How does a binder grip a site where oily side chains sit among charged ones, and where a strand's backbone offers hydrogen bonds that water can also supply? That is the problem posed by this DUF5615 domain-containing protein from Archaea, and the binder facing it is a nanobody. Nothing here is measured in a lab: a model predicts each structure and judges each edit's effect.

Target sequence: MKFKIDENLPFILKKLIEKEGNFEVDSVYYEGLAGITDIRLLEVCFKEKRILITLDTDFITTDQSHYGIIILRSRKQGKNAIRALFTDFLNNFTLEESKKKITIIEPTQIRIRND

Starting nanobody: EVQLVESGGGLVQPGGSLRLSCAASGRLPSGTDKAWYRQAPGKGRELVAGIALGDRTKYADSVKGRFTISRDNAKNTLYLQMNSLRPEDTAVYYCAASNFITVLGLSFDEEDMDYWGQGTLVTVSS

Folding the sequences together gives this model.
Amino acid sequence: MKFKIDENLPFILKKLIEKEGNFEVDSVYYEGLAGITDIRLLEVCFKEKRILITLDTDFITTDQSHYGIIILRSRKQGKNAIRALFTDFLNNFTLEESKKKITIIEPTQIRIRND
Amino acid sequence: EVQLVESGGGLVQPGGSLRLSCAASGRLPSGTDKAWYRQAPGKGRELVAGIALGDRTKYADSVKGRFTISRDNAKNTLYLQMNSLRPEDTAVYYCAASNFITVLGLSFDEEDMDYWGQGTLVTVSS
């Protein structure tokens, strides 16, 4: 499975994903895609068969084709809070379960929209 | 387009029972979060009962032991069995549903509900 982490996410998430298995992870920032529109970003992810990981809640209601979207939704915005939130997700959920779904990760719940 | 239509409201004496039904039309996956809310005159809308994936349920403290939420996925119908009704249960009752399935945790925040019925009035009066 392949992932793309949005430019605003801490790079530690790549390491956390790679620790879970043989997953390929790239980054909007390190691939020179900074400033890309939401529509174009999701097109790139879909074409590459990548699950997008983002903080952007605008994707919650998308009608656009996708290979999976993981949305981290937290009141606290620091690197440590985001890392802790994602670590808790990985302790309770497999990355495979997010394929072709919109998954919202919050401090007290995980919600999924099947697409 | 998903539409929710409540039925079963009416006038009932204290201590009586009613069963509310909410028929869903359109494409709404069976495991999505569903709930009943109510709004008494002059008050805000409040959660009465919710049901999530795996028939996990949550009830307002004021209705625990008296009300039972259930669903029939084959009929796309949500139910609220209301027993031992009291005058303070008088309200407009709303059926609500979300596009999302809660797989871990249990939260029926009003702002996260995507579809709402028009409501059915329940009056409990002697």
């Amino acid at each position: 499975m392949k992932f793309k982490i949005d430019e605003n996410l801490p790079f530690i998430l790549k390491k956390l994903i790679e620790k879970e298995g043989n997953f390929e992870v790239d980054s909007v920032y390190y691939e020179g895609l900074a400033g890309i529109t939401d529509i174009r970003l999701l097109e790139v992810c879909f074409k590459e068969k990548r699950i997008l990981i983002t903080l952007d809640t605008d994707f919650i209601t998308t009608d656009q084709s996708h290979y999976g979207i993981i949305i981290l939704r937290s009141r606290k915005q620091g690197k440590n809070a985001i890392r802790a939130l994602f670590t808790d997700f990985l302790n309770n959920f497999t990355l495979e379960e997010s394929k072709k779904k919109i998954t919202i990760i919050e401090p007290t719940q995980i919600r999924i929209r099947n697409d | 387009e998903v539409q929710l239509v409540e039925s079963g409201g009416g006038l009932v004496q204290p201590g009586g029972s009613l069963r509310l039904s909410c028929a869903a039309s359109g494409r709404l996956p069976s495991g999505t979060d569903k709930a009943w809310y109510r709004q008494a005159p002059g008050k805000g809308r409040e959660l009465v009962a919710g049901i999530a994936l795996g028939d996990r349920t949550k009830y307002a403290d004021s209705v625990k032991g008296r009300f039972t939420i259930s669903r029939d996925n084959a009929k796309n119908t949500l139910y609220l069995q209301m027993n031992s009704l009291r005058p303070e249960d008088t309200a407009v009752y709303y059926c609500a549903a979300s596009n999302f399935i809660t797989v871990l945790g249990l939260s029926f925040d009003e702002e996260d509900m995507d579809y709402w019925g028009q409501g059915t009035l329940v009056t409990v009066s002697s």

Residues are numbered sequentially along each chain, not by an antibody scheme. The starting design meets the target through its third binding loop, CDR3, whose backbone pairs with target Ile110 and Ile112. Binder Phe100 lies against target Ile60, Ile104 and the stretch from Arg111 to Arg113. Each variant makes one edit to the reference, the best binder so far, in CDR3 unless stated otherwise.

## Gly105 to His

Binder Gly105 only grazes target Thr108 and Gln109. What happens when it becomes His?

By the model, binding is far less likely, and the reference stays. The variant has no reliable predicted placement, so any reason is an inference: the loop may need glycine's small size or its backbone freedom.

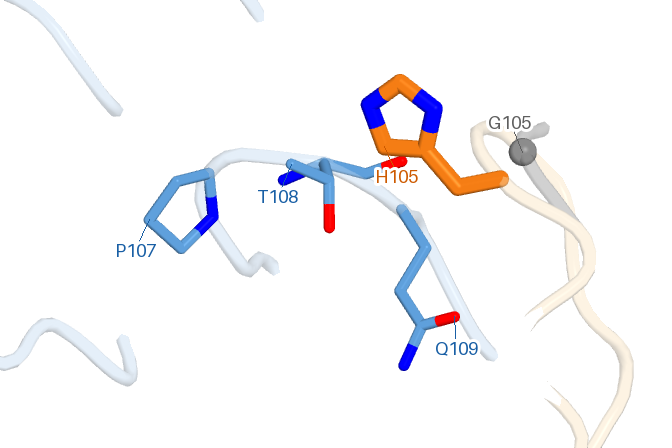
Binder Gly105 to His is laid onto the earlier design's pose, with the old residue gray, the new one orange, and target Pro107, Thr108 and Gln109 blue. In every panel, a dashed line is a polar contact in that particular model; the text follows the consensus of the predictions, so the two can differ.

## Leu104 to Gly

Binder Leu104 rests on target Asn92 and Ile110 and pairs backbones with the latter. How does Gly fare in its place?

The model rates this variant far less likely to bind and cannot place it confidently, so Leu stays. Losing the side chain probably removes hydrophobic packing and loosens the paired backbone.

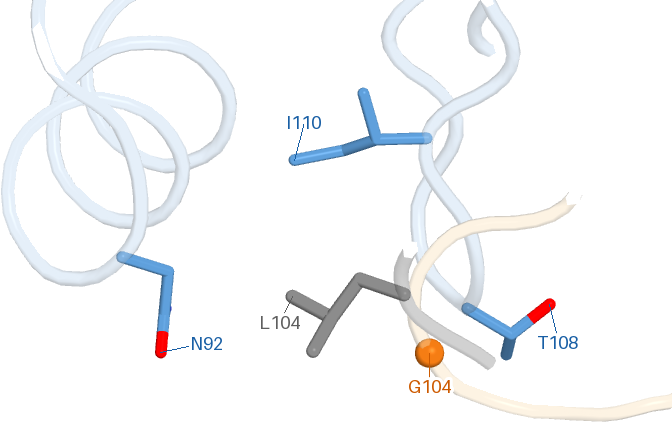
Binder Leu104 to Gly is laid onto the earlier pose beside target Asn92, Thr108 and Ile110.

## Thr102 to Glu

Binder Thr102 leans on the positively charged target Arg111. What does a negative Glu do here?

Predicted binding becomes far less likely, and the edit is dropped. No trustworthy pose shows why. Thr's branched side chain suits an extended backbone, which may matter more here than an opposite charge.

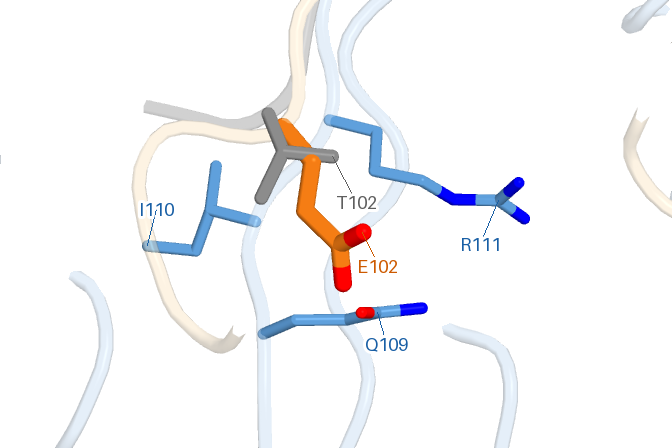
Binder Thr102 to Glu is laid onto the earlier pose beside target Gln109, Ile110 and Arg111.

## Leu104 to Ile

Binder Leu104, against target Asn92 and Ile110, becomes its isomer Ile. Does moving a branch point matter?

The variant is more likely to bind, by the model, and becomes the reference. The new Ile keeps the same packing partners and backbone bond, while binder Phe100 gains contact with target Ile102. Branching next to the backbone may steady the strand while preserving the oily bulk that Gly lacks.

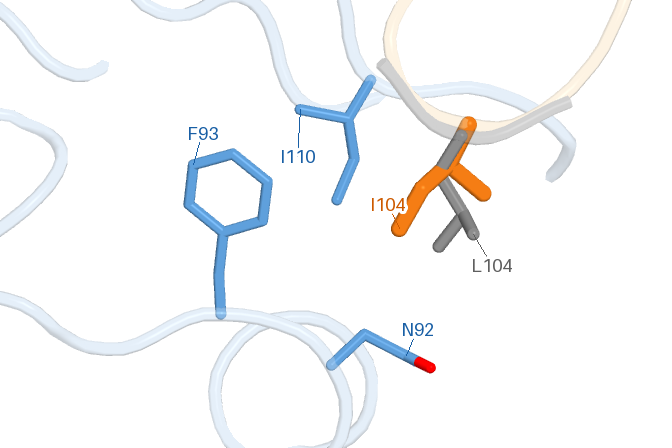
Binder Leu104 to Ile is shown with target Asn92, Phe93 and Ile110.

## Asp112 to Tyr

Binder Asp112 forms salt bridges with target Arg73 and Arg111, but also sits near the negative target Glu106. What comes of trading it for Tyr?

The model finds binding more likely, so Tyr112 is carried forward. Its ring lies against target Ile60, Ile104 and Arg111, and it hydrogen-bonds to target Arg73 and Glu106. A ring tipped with a hydroxyl probably suits this mixed patch better than a bare charge.

Nearby, binder Leu106 and Ser107 gain hydrogen bonds to target Gln109 and Arg111, respectively. Binder Thr102 leaves target Arg111, and binder Asp109 approaches the like charge of target Glu106.

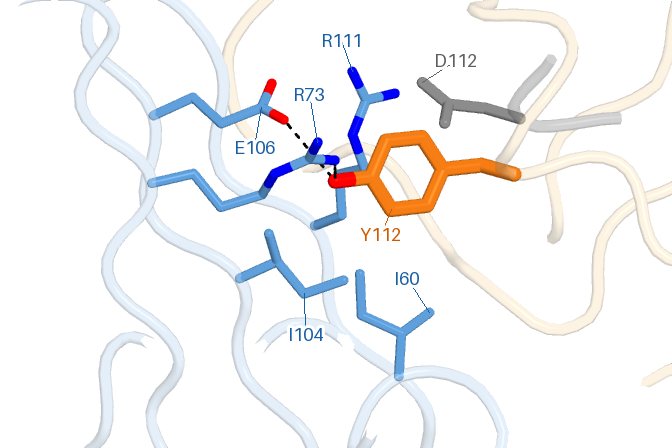
Binder Asp112 to Tyr is shown with target Ile60, Arg73, Ile104, Glu106 and Arg111.

## Ser107 to Pro

Binder Ser107 hydrogen-bonds to target Gln109 and Arg111, also reaching Gln109 through its backbone. How does the loop respond to a rigid Pro?

This variant is far less likely to bind in the model, and Ser stays. Pro touches both target residues but bonds to neither, and binder Leu106 loses its backbone bond to target Gln109. The likely cause is that Pro has neither a hydroxyl nor a backbone NH to offer.

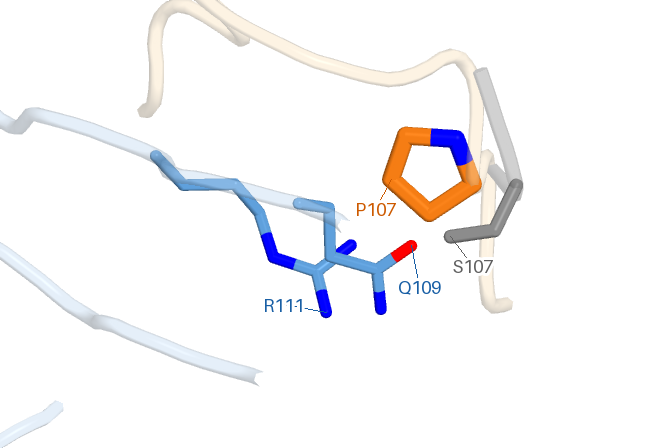
Binder Ser107 to Pro appears beside target Gln109 and Arg111.

## Gly105 to Ser

Binder Gly105 still just brushes target Thr108 and Gln109. What if it becomes a small, polar Ser?

The predicted likelihood of binding falls sharply, so Gly is kept. Ser makes hydrogen bonds to both target residues, but binder Ile104 loses its backbone pairing with target Ile110 and the contact it now has with target Phe93. Binder Leu106 also lets go of target Gln109. Together with His, this suggests that a side chain here disturbs the loop's shape.

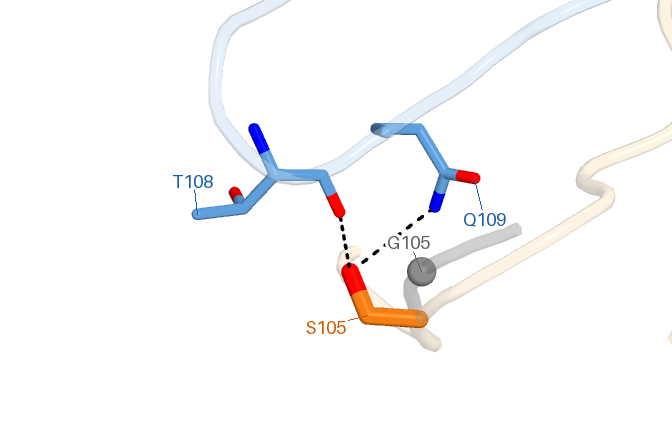
Binder Gly105 to Ser appears beside target Thr108 and Gln109.

## Asp33 to Gln

Binder Asp33, in CDR1, has no consistent contact with the target. Does an edit to Gln register?

It makes binding far less likely, by the model, and is set aside. Gln skims target Arg111, while binder Ser107 loses its hydrogen bonds to target Gln109 and Arg111. Asp33 may help position CDR3 or that arginine indirectly, though the contacts do not establish how.

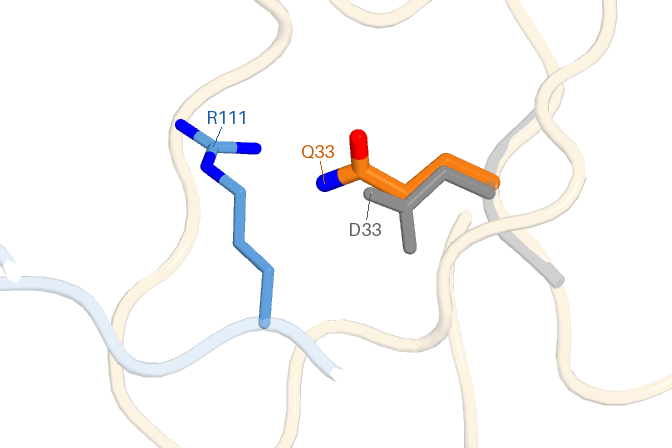
Binder Asp33 to Gln is shown near target Arg111.

## Asn99 to Arg

Binder Asn99 rests against target Arg113. What follows when it too becomes Arg?

Binding is predicted to be more likely, and this variant takes over as the reference. Arg99 keeps the contact with target Arg113 and adds a salt bridge to target Asp63. That attraction seems to outweigh the repulsion between neighbouring arginines.

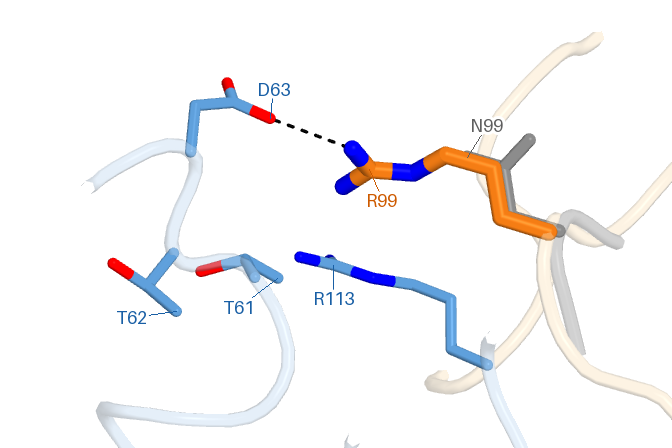
Binder Asn99 to Arg is shown with target Thr61, Thr62, Asp63 and Arg113.

## Ser107 to Tyr

In this reference, binder Ser107 hydrogen-bonds to target Arg111. How does Tyr, with its hydroxyl on a large ring, compare?

The model judges it less likely to bind, so Ser remains. Tyr lies on target Gln109 and makes backbone hydrogen bonds to target Gln109 and Arg111, and binder Tyr112 gains a bond to that arginine. Yet binder Leu106 loses its bond to target Gln109, as with Pro. The ring may shift a stretch that fits best around a small residue.

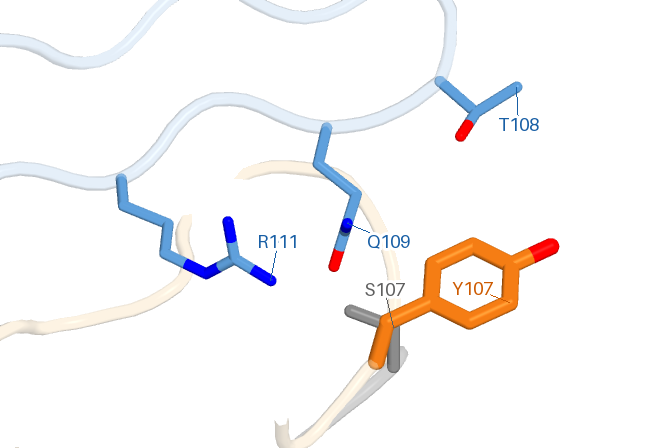
Binder Ser107 to Tyr appears with target Thr108, Gln109 and Arg111.

## Val103 to Tyr

Binder Val103 nestles against target Phe93, Ile110 and Ile112, pairing backbones with Ile110. What does the larger Tyr change?

By the model, binding is about as likely as before, and the reference keeps Val. Tyr retains the backbone bond and the packing against target Phe93 and Ile112, but not against Ile110, and binder Ile104 loses touch with target Phe93. The position appears to tolerate extra bulk without profiting from it.

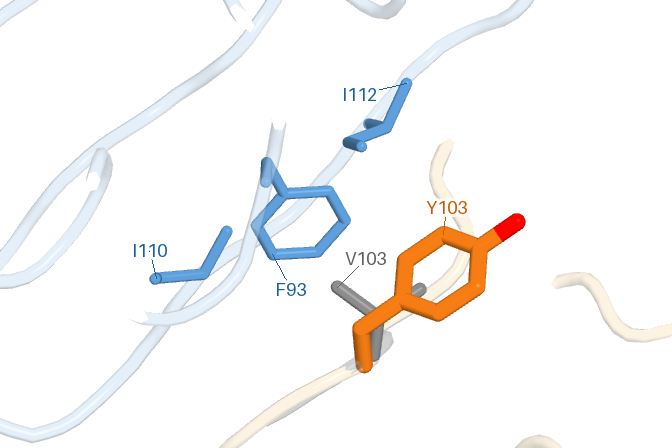
Binder Val103 to Tyr is shown with target Phe93, Ile110 and Ile112.

## Arg99 to Trp

Binder Arg99 bridges to target Asp63 and lies along target Arg113. How does a broad, uncharged Trp do?

Trp leaves the design less likely to bind in the model, so Arg stays. It still touches target Arg113, but the salt bridge is gone. Binder Phe100 also parts from target Ile102, and binder Ile104 from target Phe93. Since Asn, Arg and Trp all touch target Arg113, the charge pair probably sets Arg apart.

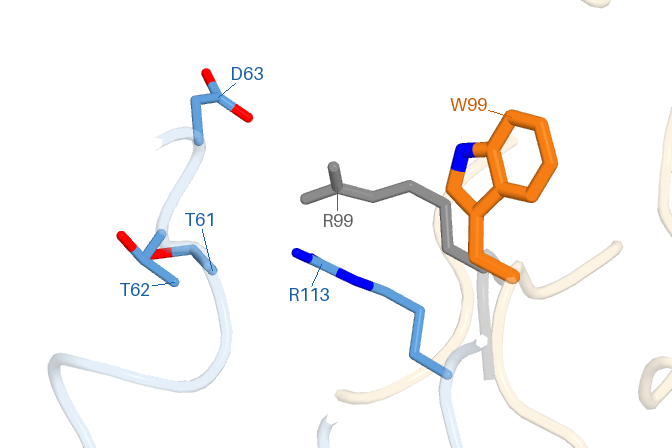
Binder Arg99 to Trp appears with target Thr61, Thr62, Asp63 and Arg113.

## Ile101 to Val

Binder Ile101 pairs backbones with target Ile112. What is the effect of trimming it to Val?

The model sees essentially no change in the likelihood of binding, and Ile is retained. Val makes the same bond. The contact runs through the backbone, so either branched side chain presumably serves.

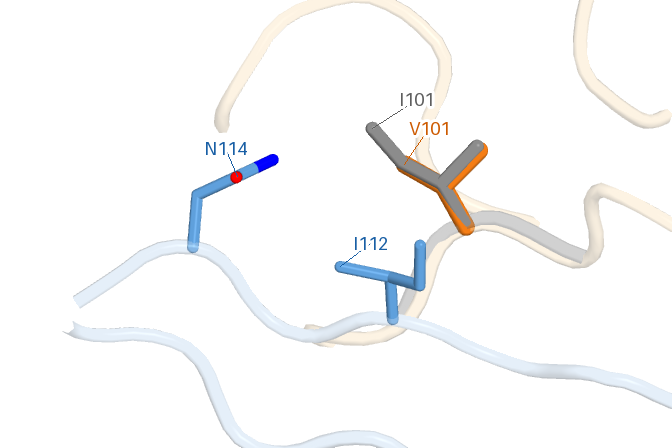
Binder Ile101 to Val is shown beside target Ile112 and Asn114.

## Ser107 to Pro, with Arg99 present

Binder Ser107 holds its hydrogen bond to target Arg111. How does Pro fare now that the reference carries Arg99?

Once again the variant is predicted to be far less likely to bind, and it is dropped. Pro touches target Gln109 and Arg111 without hydrogen bonds, and binder Leu106 loses its bond to target Gln109. The repeat suggests a local problem that a salt bridge elsewhere cannot offset.

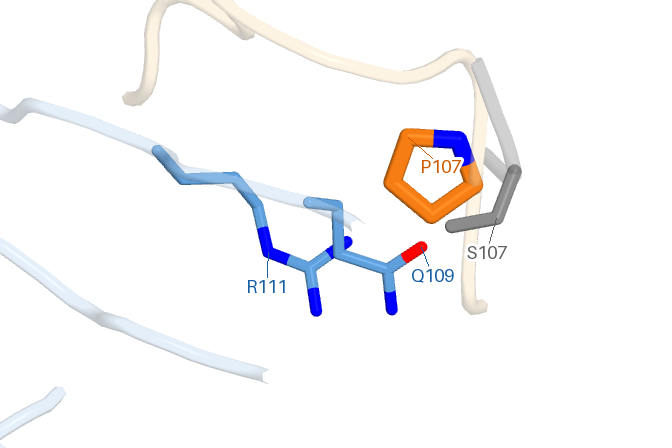
Binder Ser107 to Pro is shown with target Gln109 and Arg111.

## Leu106 to Phe

Binder Leu106 uses its backbone to hydrogen-bond to target Gln109. Does changing its side chain to Phe make a difference?

Modelled binding becomes less likely, so Leu is kept. Phe makes only glancing contact with target Gln109, which bonds to the backbone of binder Ser107 instead. The ring may nudge the loop, though this exchange of bonds does not clearly explain the decline.

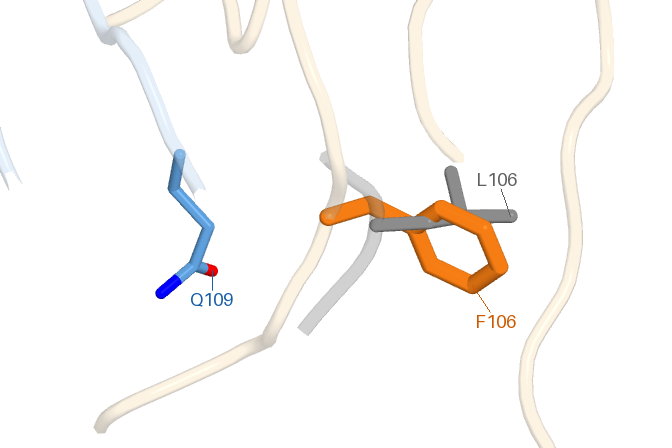
Binder Leu106 to Phe appears beside target Gln109.

## Tyr112 to Asp

Binder Tyr112 covers target Ile60, Ile104 and Arg111 and hydrogen-bonds to target Arg73 and Glu106. What happens when Asp returns in the current reference?

The model finds binding far less likely, and Tyr stays. Asp restores salt bridges to both arginines but leaves the isoleucines. Binder Thr102 regains target Arg111, while binder Leu106 and Ser107 lose their hydrogen bonds and binder Asp109 loses a salt bridge to that arginine. Charge pairing apparently cannot replace the ring's contacts.

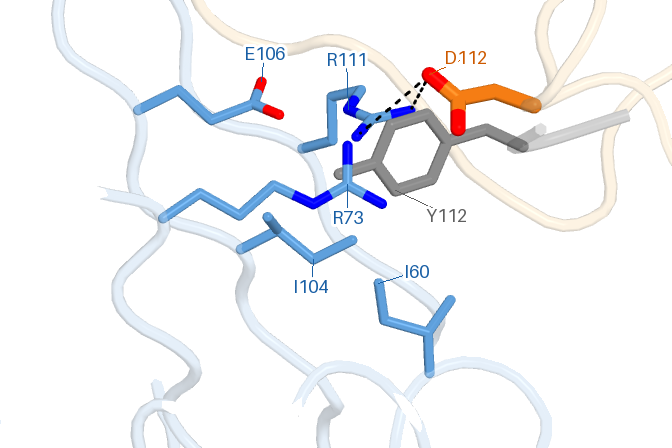
Binder Tyr112 to Asp is shown with target Ile60, Arg73, Ile104, Glu106 and Arg111.

## Tyr112 to Ser

Binder Tyr112 meets that same patch with both a ring and a hydroxyl. How does Ser, offering the hydroxyl alone, compare?

Ser makes predicted binding far less likely, and the reference stands. It scarcely reaches target Arg111. Binder Thr102 again settles on that arginine, binder Ile104 leaves target Phe93, and binder Leu106 and Ser107 lose their hydrogen bonds. Both small replacements suggest that Tyr's bulk and reach help seat the whole loop.

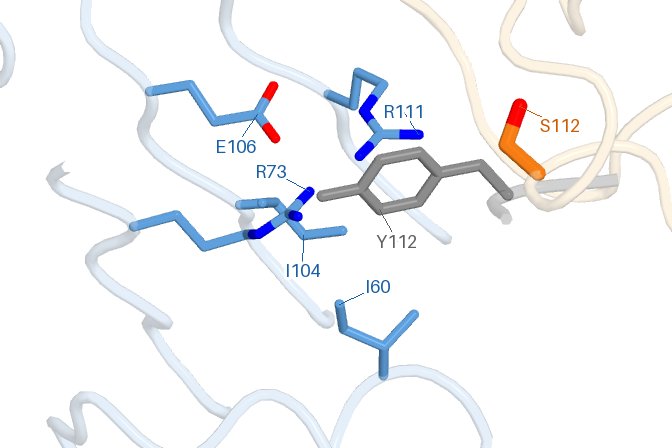
Binder Tyr112 to Ser appears with target Ile60, Arg73, Ile104, Glu106 and Arg111.

## What this target favors

The best design carries Leu104 to Ile, Asp112 to Tyr and Asn99 to Arg. By the model, it is far more likely to bind than the starting nanobody.

Final sequence: EVQLVESGGGLVQPGGSLRLSCAASGRLPSGTDKAWYRQAPGKGRELVAGIALGDRTKYADSVKGRFTISRDNAKNTLYLQMNSLRPEDTAVYYCAASRFITVIGLSFDEEYMDYWGQGTLVTVSS

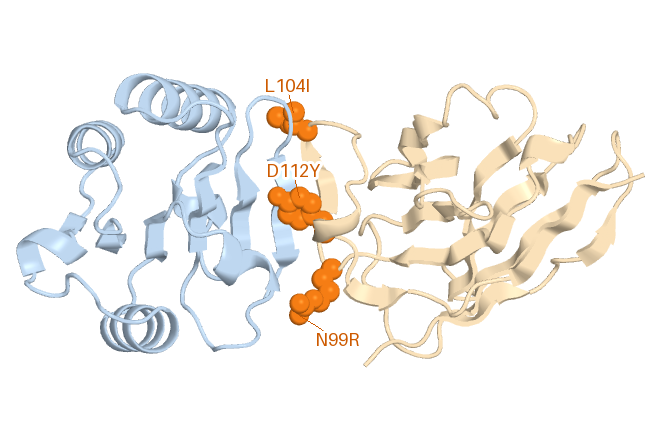
The whole final complex shows the target pale blue, the binder pale orange, and side chains that differ from the start as orange spheres.

The predictions favor a CDR3 that pairs with the target's strand, using the backbone of binder positions 101, 103 and 104 to hold target Ile110 and Ile112. Hydrophobic side chains support this pairing. Binder Phe100, never varied here, packs broadly; position 101 accepts Ile or Val, 103 accepts Val or Tyr, and 104 does best with Ile, against target Phe93 and Ile110.

On either side, the model prefers side chains that match the mixed surface: a long, positive Arg at binder 99 to reach target Asp63, and Tyr at binder 112 to cover target Ile60 and Ile104 while bonding to target Arg73 and Glu106. Between them it favors binder Gly105, Leu106 and a small, hydrogen-bonding Ser107.

In the binder, the predictions argue against adding a side chain at 105, removing one at 104, placing Phe at 106 or Pro or Tyr at 107, and shrinking 112. They also favor keeping Thr102 over Glu and Asp33 over Gln, although neither residue steadily touches the target in the final design. An added hydrogen bond or salt bridge is favored mainly when the loop's backbone pairing and packing survive it.